The target was a bacterial DUF1036 domain-containing protein.

Target sequence: MADVRFTNSHGSRVFVAYMRLDHDCGFCGDPWDVRGWVVLDPGETETRPNDTGNRWFYYYAEGEDGSVWAGPFPAEVRQARFDKCACLGVLQGGVNPYHEVGMRQLDLDRFGGVTFT

Starting minibinder sequence: MVRLRQVPAPDNPGVRVYELLSDDGRVRARVAYDPDDDEVVVEIFFGEDEPTDEEIVAIVERLR

Predicted complex (target, then binder):
Amino acid sequence: MADVRFTNSHGSRVFVAYMRLDHDCGFCGDPWDVRGWVVLDPGETETRPNDTGNRWFYYYAEGEDGSVWAGPFPAEVRQARFDKCACLGVLQGGVNPYHEVGMRQLDLDRFGGVTFT
Amino acid sequence: MVRLRQVPAPDNPGVRVYELLSDDGRVRARVAYDPDDDEVVVEIFFGEDEPTDEEIVAIVERLR
Repeated sequence: MADVRFTNSHGSRVFVAYMRLDHDCGFCGDPWDVRGWVVLDPGETETRPNDTGNRWFYYYAEGEDGSVWAGPFPAEVRQARFDKCACLGVLQGGVNPYHEVGMRQLDLDRFGGVTFT
Repeated sequence: MVRLRQVPAPDNPGVRVYELLSDDGRVRARVAYDPDDDEVVVEIFFGEDEPTDEEIVAIVERLR
């Protein structure tokens, strides 16, 4: 079971959302879990488990200064703490609704960490 | 001085991808630079050490 390291080498706070395979999310479709936010102060490292051992892992990050680290893989996030099975629908409206971002794909057969600069 | 080697990025047009090399030529990390966003991310290969602060500064200065 490999952990994934997130390191903030950027000059302001970084917030990370990530998506990983989670068999507990299989009840409604493809078994993916989307979770946010890992909060990284400058210089901080945090780890998160990949307990299914799946090769593919996805991440997305925003800097407090407006910086964005994104990719082409869609996922739904919100401007608050969340942990959601991707196959579930999202509630419309309210404070901090879900919205789509693009995530980067990380190959866990090759990589063990991501550093935001 | 860091050793960077640009590699093809066919799946990410508009993003420049580099490999960070050790002194003995081993690939330590993949570095992605998106000039539209002016952001650099470093993905560290399994079993390799994090780049040092000095290395991070050198990478960013070279790519930007």

All structures and binding outcomes here were predicted by computation, and none was measured.

The first candidate was D37S+E48S+R64D, all in binder loops. Asp37 had grazed target Val68, Glu48 had grazed target Arg5, and Arg64 had no lasting contact. Computed binding held level, so the starting sequence remained the working design. None of the new residues engaged the target steadily, and the old ones had probably contributed little.

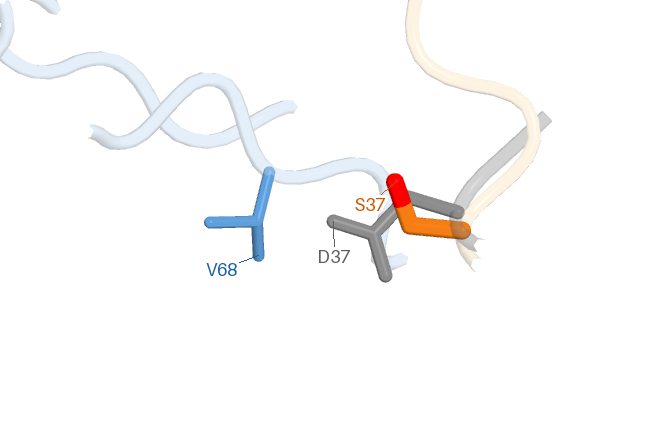
D37S near target Val68, with the old side chain gray, the new one orange and the target blue. In every panel, a dashed line is a polar contact in that particular model; the text counts only contacts that most of the models share.

I44F enlarged a residue on the binder's fourth strand, where Ile44 paired backbone to backbone with target Gly112 and Gly113 and rested against Val114. Computed binding went down. No reliable complex emerged, but the ring may have been too bulky beside the paired backbones.

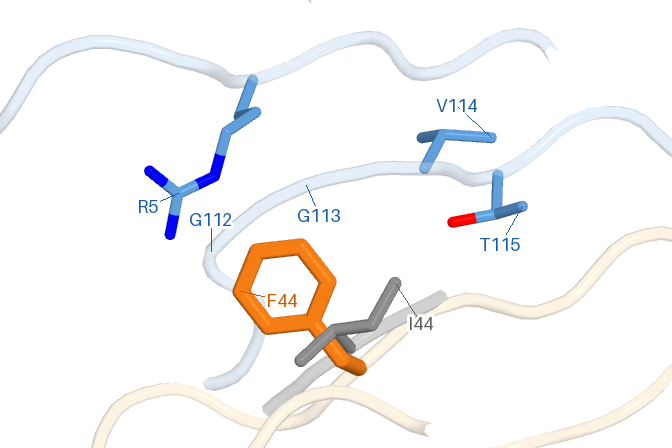
I44F beside target Gly112, Gly113 and Val114.

E43F+I44S+F45A replaced that isoleucine and both its neighbours. Binder Glu43 had hydrogen-bonded to target Tyr59, formed a salt bridge with Arg104 and touched Leu106 and Phe111, while binder Phe45 lay against target Arg110 and Phe111. Computed binding fell steeply, and the binder's placement became uncertain. Lost polar bonds and lost packing could both have contributed.

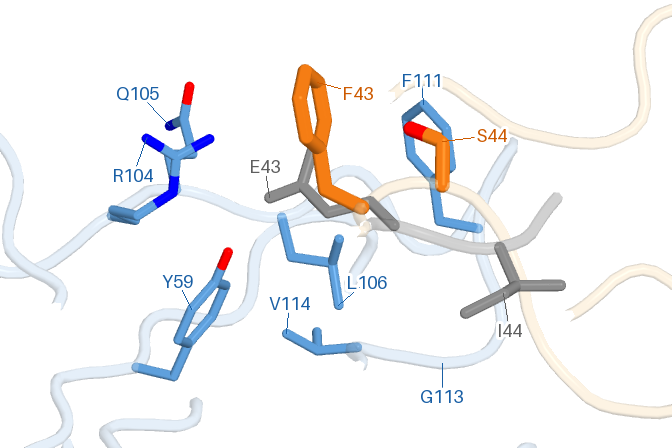
E43F and I44S overlaid on the earlier pose, near target Tyr59, Arg104 and Val114.

V41A shortened a fourth-strand side chain that nestled against target Trp69 and Phe116. The result was a drop in computed binding, with no dependable structure. Alanine was probably too small to cover this aromatic patch.

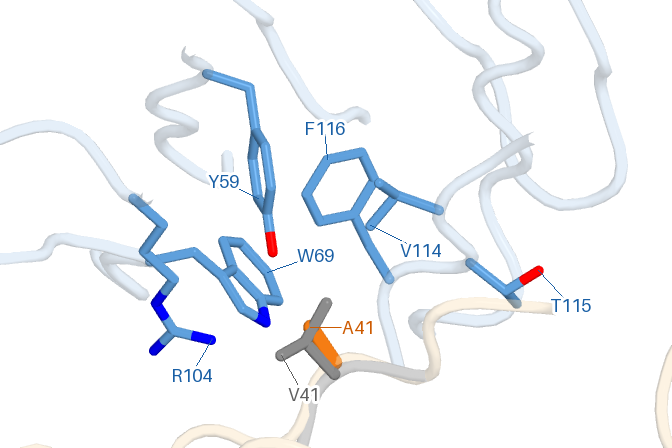
V41A beside target Trp69 and Phe116.

R30K+F46Y+V60R spanned three parts of the binder. Third-strand Arg30 leaned on target Phe111 near the like charge of Arg110, loop residue Phe46 shared a backbone hydrogen bond with target Arg110, and helical Val60 brushed target Thr117. Computed binding declined. Without a trustworthy pose, the contacts offered no explanation.

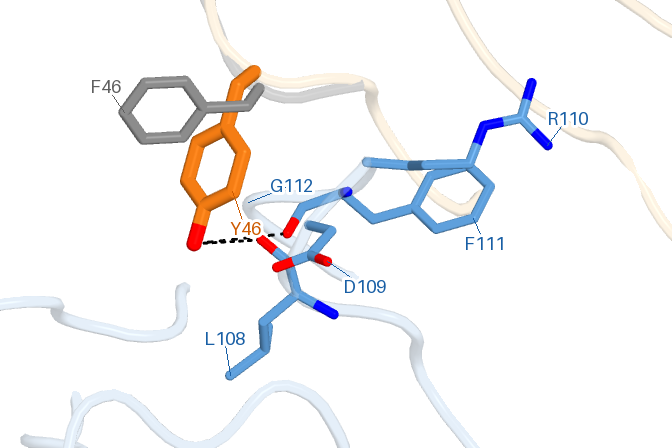
F46Y near target Leu108, Arg110 and Phe111.

V40L+I44P+F45A altered the binder's Ile44 and Phe45, which lay along target Arg110 to Val114, and its Val40, whose backbone bonded to target Trp69 and Thr117. Computed binding went far down, leaving the complex unresolved. Proline lacks an amide hydrogen and may have broken the strand pairing, though it was not tested alone.

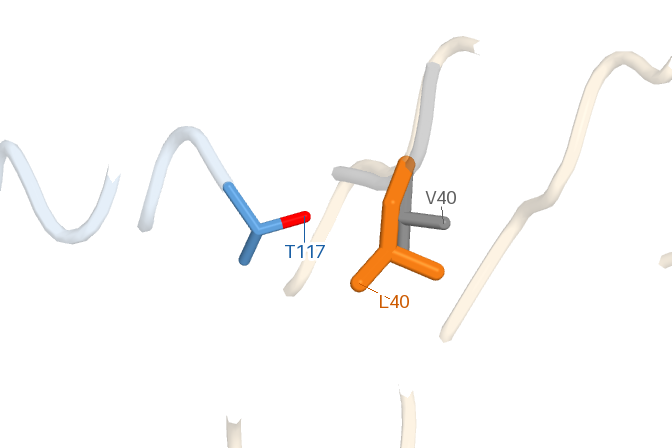
V40L overlaid on the earlier pose, beside target Thr117.

A32E+V40L+I44Y changed two of the same backbone-bonding positions along with binder Ala32, a third-strand residue just within reach of target Arg104. This candidate lowered computed binding and could not be placed reliably. Crowding by a ring at position 44 would fit the I44F result, although the other substitutions may have mattered.

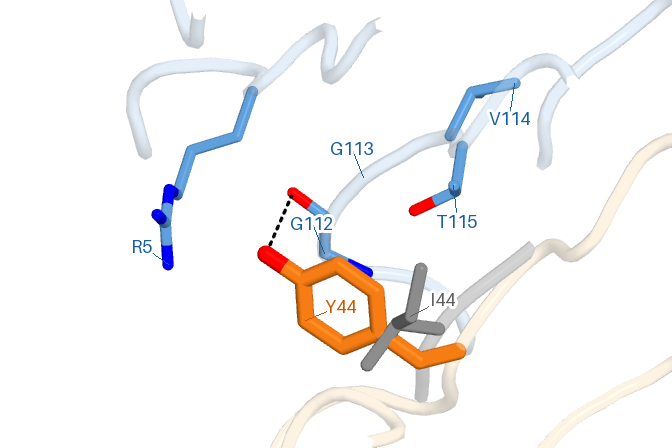
I44Y near target Gly113, Val114 and Thr115.

In V40P+V41W+E50L, the two binder valines beside target Trp69 changed along with loop residue Glu50, which had a salt bridge to target Arg5 and a hydrogen bond to Thr115. A large fall in computed binding followed, with no credible pose. A distorted strand, an oversized ring and lost polar bonds were all possible causes.

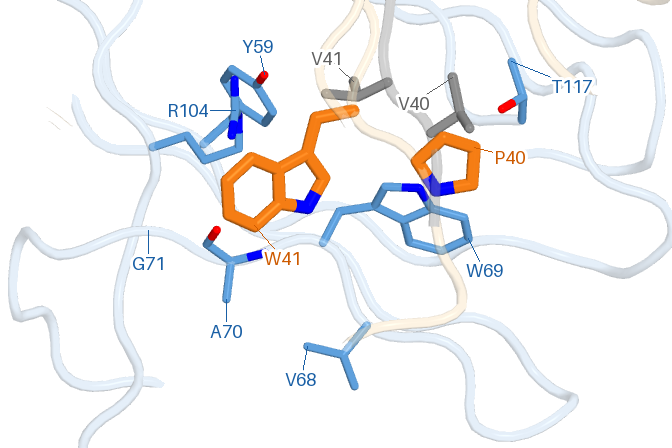
V41W and V40P overlaid on the earlier pose, near target Tyr59, Trp69 and Thr117.

E48R reversed the charge of a binder loop residue that only skimmed target Arg5. Computed binding dropped sharply, and the pose was uncertain. Since serine had been tolerated here, repulsion from target Arg5 seemed likelier than a need for glutamate, but so faint a contact hardly explained the size of the loss.

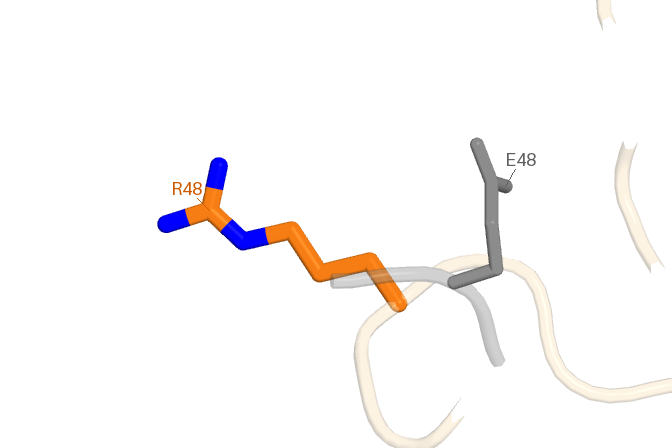
E48R overlaid on the earlier pose, with no target residue close enough to draw.

F46R put a long, charged side chain on the loop after the binder's fourth strand, where Phe46 had offered only its backbone bond to target Arg110. Computed binding went up greatly, and this became the working design. Binder Arg46 kept that bond, added hydrogen bonds to the backbones of target Leu108 and Phe111, and settled against Phe111. Arginine probably supplied donors for exposed carbonyls on this target loop, which a phenyl ring could not do.

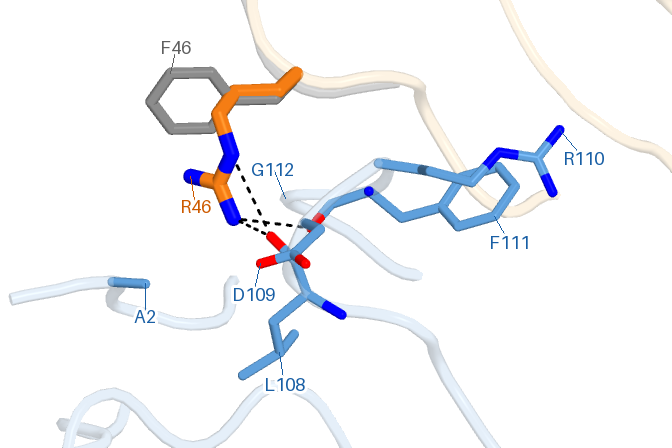
F46R beside target Leu108, Arg110 and Phe111.

E39T+V42L+F45G came next, on the fourth strand. Binder Glu39 had hydrogen-bonded to target Ser67 and touched Trp69, binder Val42 paired with the backbone of target Thr115, and binder Phe45 covered target Arg110 and Phe111. With a large rise in computed binding, all three substitutions joined F46R in the working design.

The new Thr39 bonded to the backbone of target Val68 and still met Trp69, Leu42 preserved the strand pairing, and Gly45 made only glancing contact. Binder Glu19 gained a salt bridge to target Arg110, perhaps because the ring's removal made room. Meanwhile, binder Ile44 shifted its packing from target Val114 to Gly113, and binder Glu50 lost its bridge to target Arg5. No single substitution could be credited.

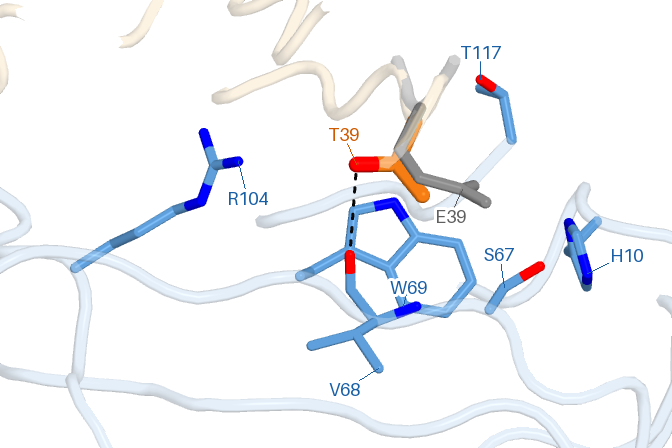
E39T near target Ser67, Val68 and Trp69.

V41F enlarged the binder valine that now sat against target Trp69, Arg104 and Phe116. It sent computed binding far down. The ring reached target Tyr59 and kept Trp69 and Arg104 but missed Phe116, while binder Glu43 stopped packing against target Tyr59. Given the alanine result, this site appeared to need a side chain close to valine in size.

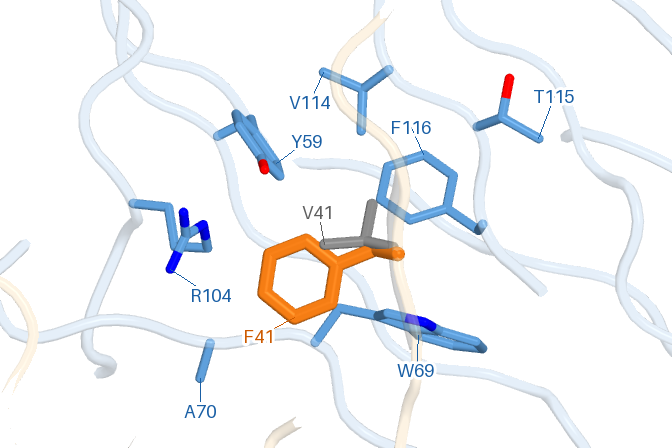
V41F among target Tyr59, Trp69, Arg104 and Phe116.

R46M exchanged the binder arginine bonded to the backbones of target Leu108, Arg110 and Phe111 for a nonpolar residue. Computed binding plunged, and no reliable pose remained. Methionine's side chain cannot donate hydrogen bonds, which suggested that length and flexibility alone were insufficient here.

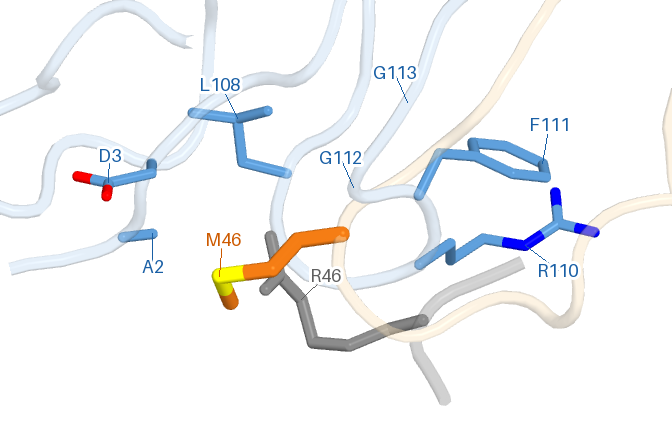
R46M overlaid on the earlier pose, near target Leu108, Arg110 and Phe111.

L42I moved the branch point of a binder residue whose contact was a backbone pairing with target Thr115. Computed binding was essentially unchanged, and the working design kept leucine. Isoleucine maintained the pairing and also touched target Thr117, so the backbone probably mattered more than the exact branching.

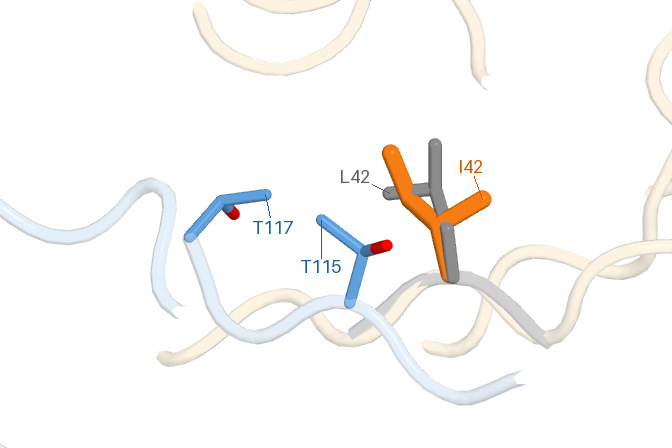
L42I beside target Thr115 and Thr117.

E43L removed the carboxylate of binder Glu43, which hydrogen-bonded to target Tyr59 and lay against Tyr59, Leu106 and Phe111. There was a steep decline in computed binding. The complex was too uncertain to read, but leucine's inability to bond to the tyrosine hydroxyl was a likely cause.

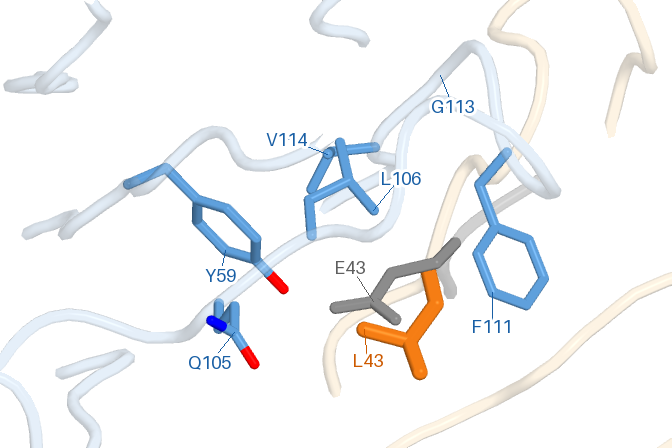
E43L overlaid on the earlier pose, near target Tyr59, Leu106 and Phe111.

E19D+I44Y+V60E altered the binder's second-strand salt bridge to target Arg110, its isoleucine against target Gly113, and its helical valine at the edge of target Thr117. Computed binding went down heavily. Binder Tyr44 retained the strand pairing and reached target Val114, and binder Glu60 bonded to target Thr117. However, binder Asp19 lost the bridge, presumably for lack of reach, and hydrogen bonds vanished from binder Arg46 to target Phe111 and from binder Glu50 to target Thr115. These losses may have outweighed the gains.

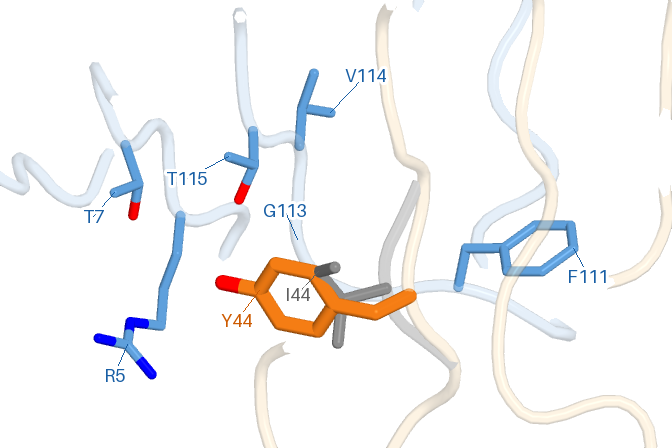
I44Y near target Phe111, Gly113 and Val114.

V40A trimmed the binder residue whose backbone bonded to target Trp69 and Thr117. Computed binding decreased. Those bonds all survived, so the contacts did not explain the loss, though alanine's lower preference for strands might have.

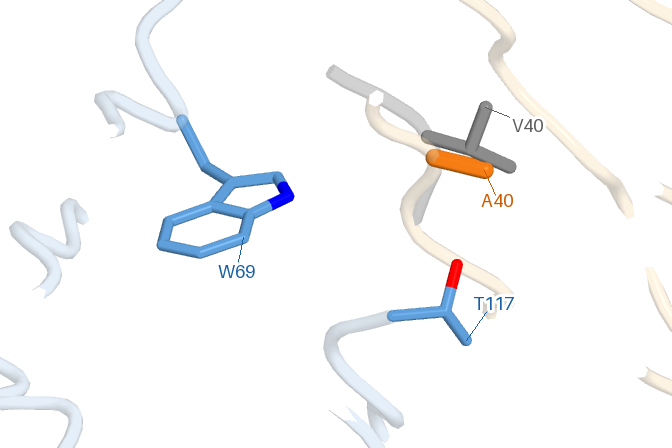
V40A beside target Trp69 and Thr117.

L42I+I44V+R46Y changed the binder residues that met, respectively, target Thr115, the Gly112 and Gly113 pair, and the loop from Leu108 to Phe111. Computed binding moved down. Binder Tyr46 bonded to the same target backbones as arginine and packed broadly along the loop, while binder Val44 kept its pairing but lost its packing against target Gly113. Because L42I alone had been neutral, the shorter valine or the missing arginine charge was the likelier cause.

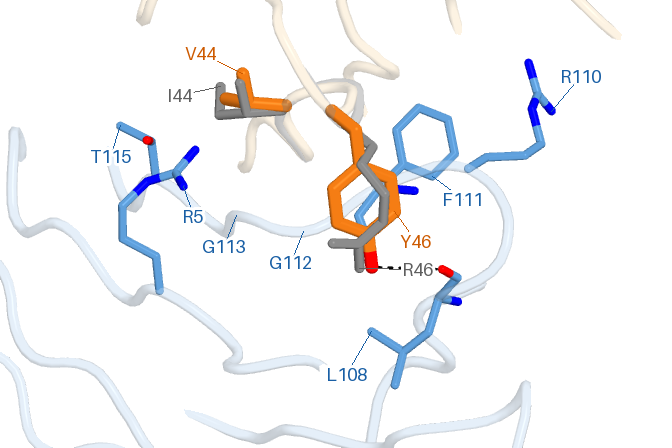
R46Y and I44V near target Leu108, Phe111 and Gly113.

The best design overall carried E39T+V42L+F45G+F46R, with a confidently predicted interface and computed binding far above that of the start.

Final sequence: MVRLRQVPAPDNPGVRVYELLSDDGRVRARVAYDPDDDTVVLEIGRGEDEPTDEEIVAIVERLR

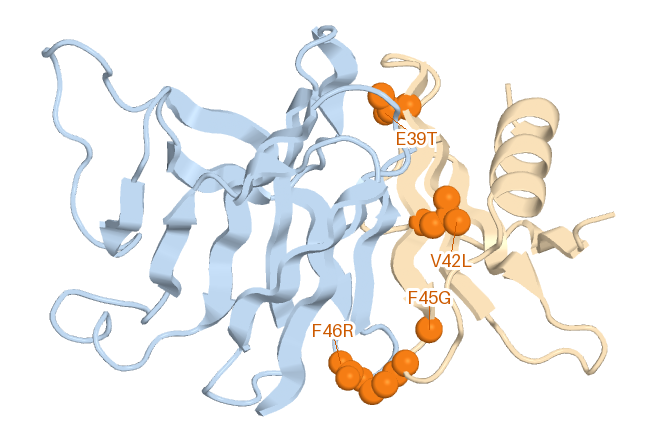
The whole final complex, with the target pale blue, the binder pale orange and side chains that differ from the start as orange spheres.

The predictions favored a binder whose fourth strand paired through positions 40, 42 and 44 with the target backbone from Gly112 to Thr117. Branched aliphatic residues suited these positions: valine at 40, leucine or isoleucine at 42, and isoleucine at 44. Between them, the models preferred a compact valine at 41 against target Trp69 and Phe116, and glutamate at 43 to bond with target Tyr59. Arginine at binder position 46, bonding to the target loop's backbone, gave the clearest individual gain. Binder Thr39 and Gly45 were supported only as a set with Leu42, accompanied by a salt bridge from binder Glu19 to target Arg110.

The predictions disfavored alanine at binder position 40, shrinking or enlarging 41, nonpolar residues at 43 or 46, aromatic rings at 44 and arginine at 48. Proline in the pairing strand also looked unfavorable, although it appeared only alongside other substitutions.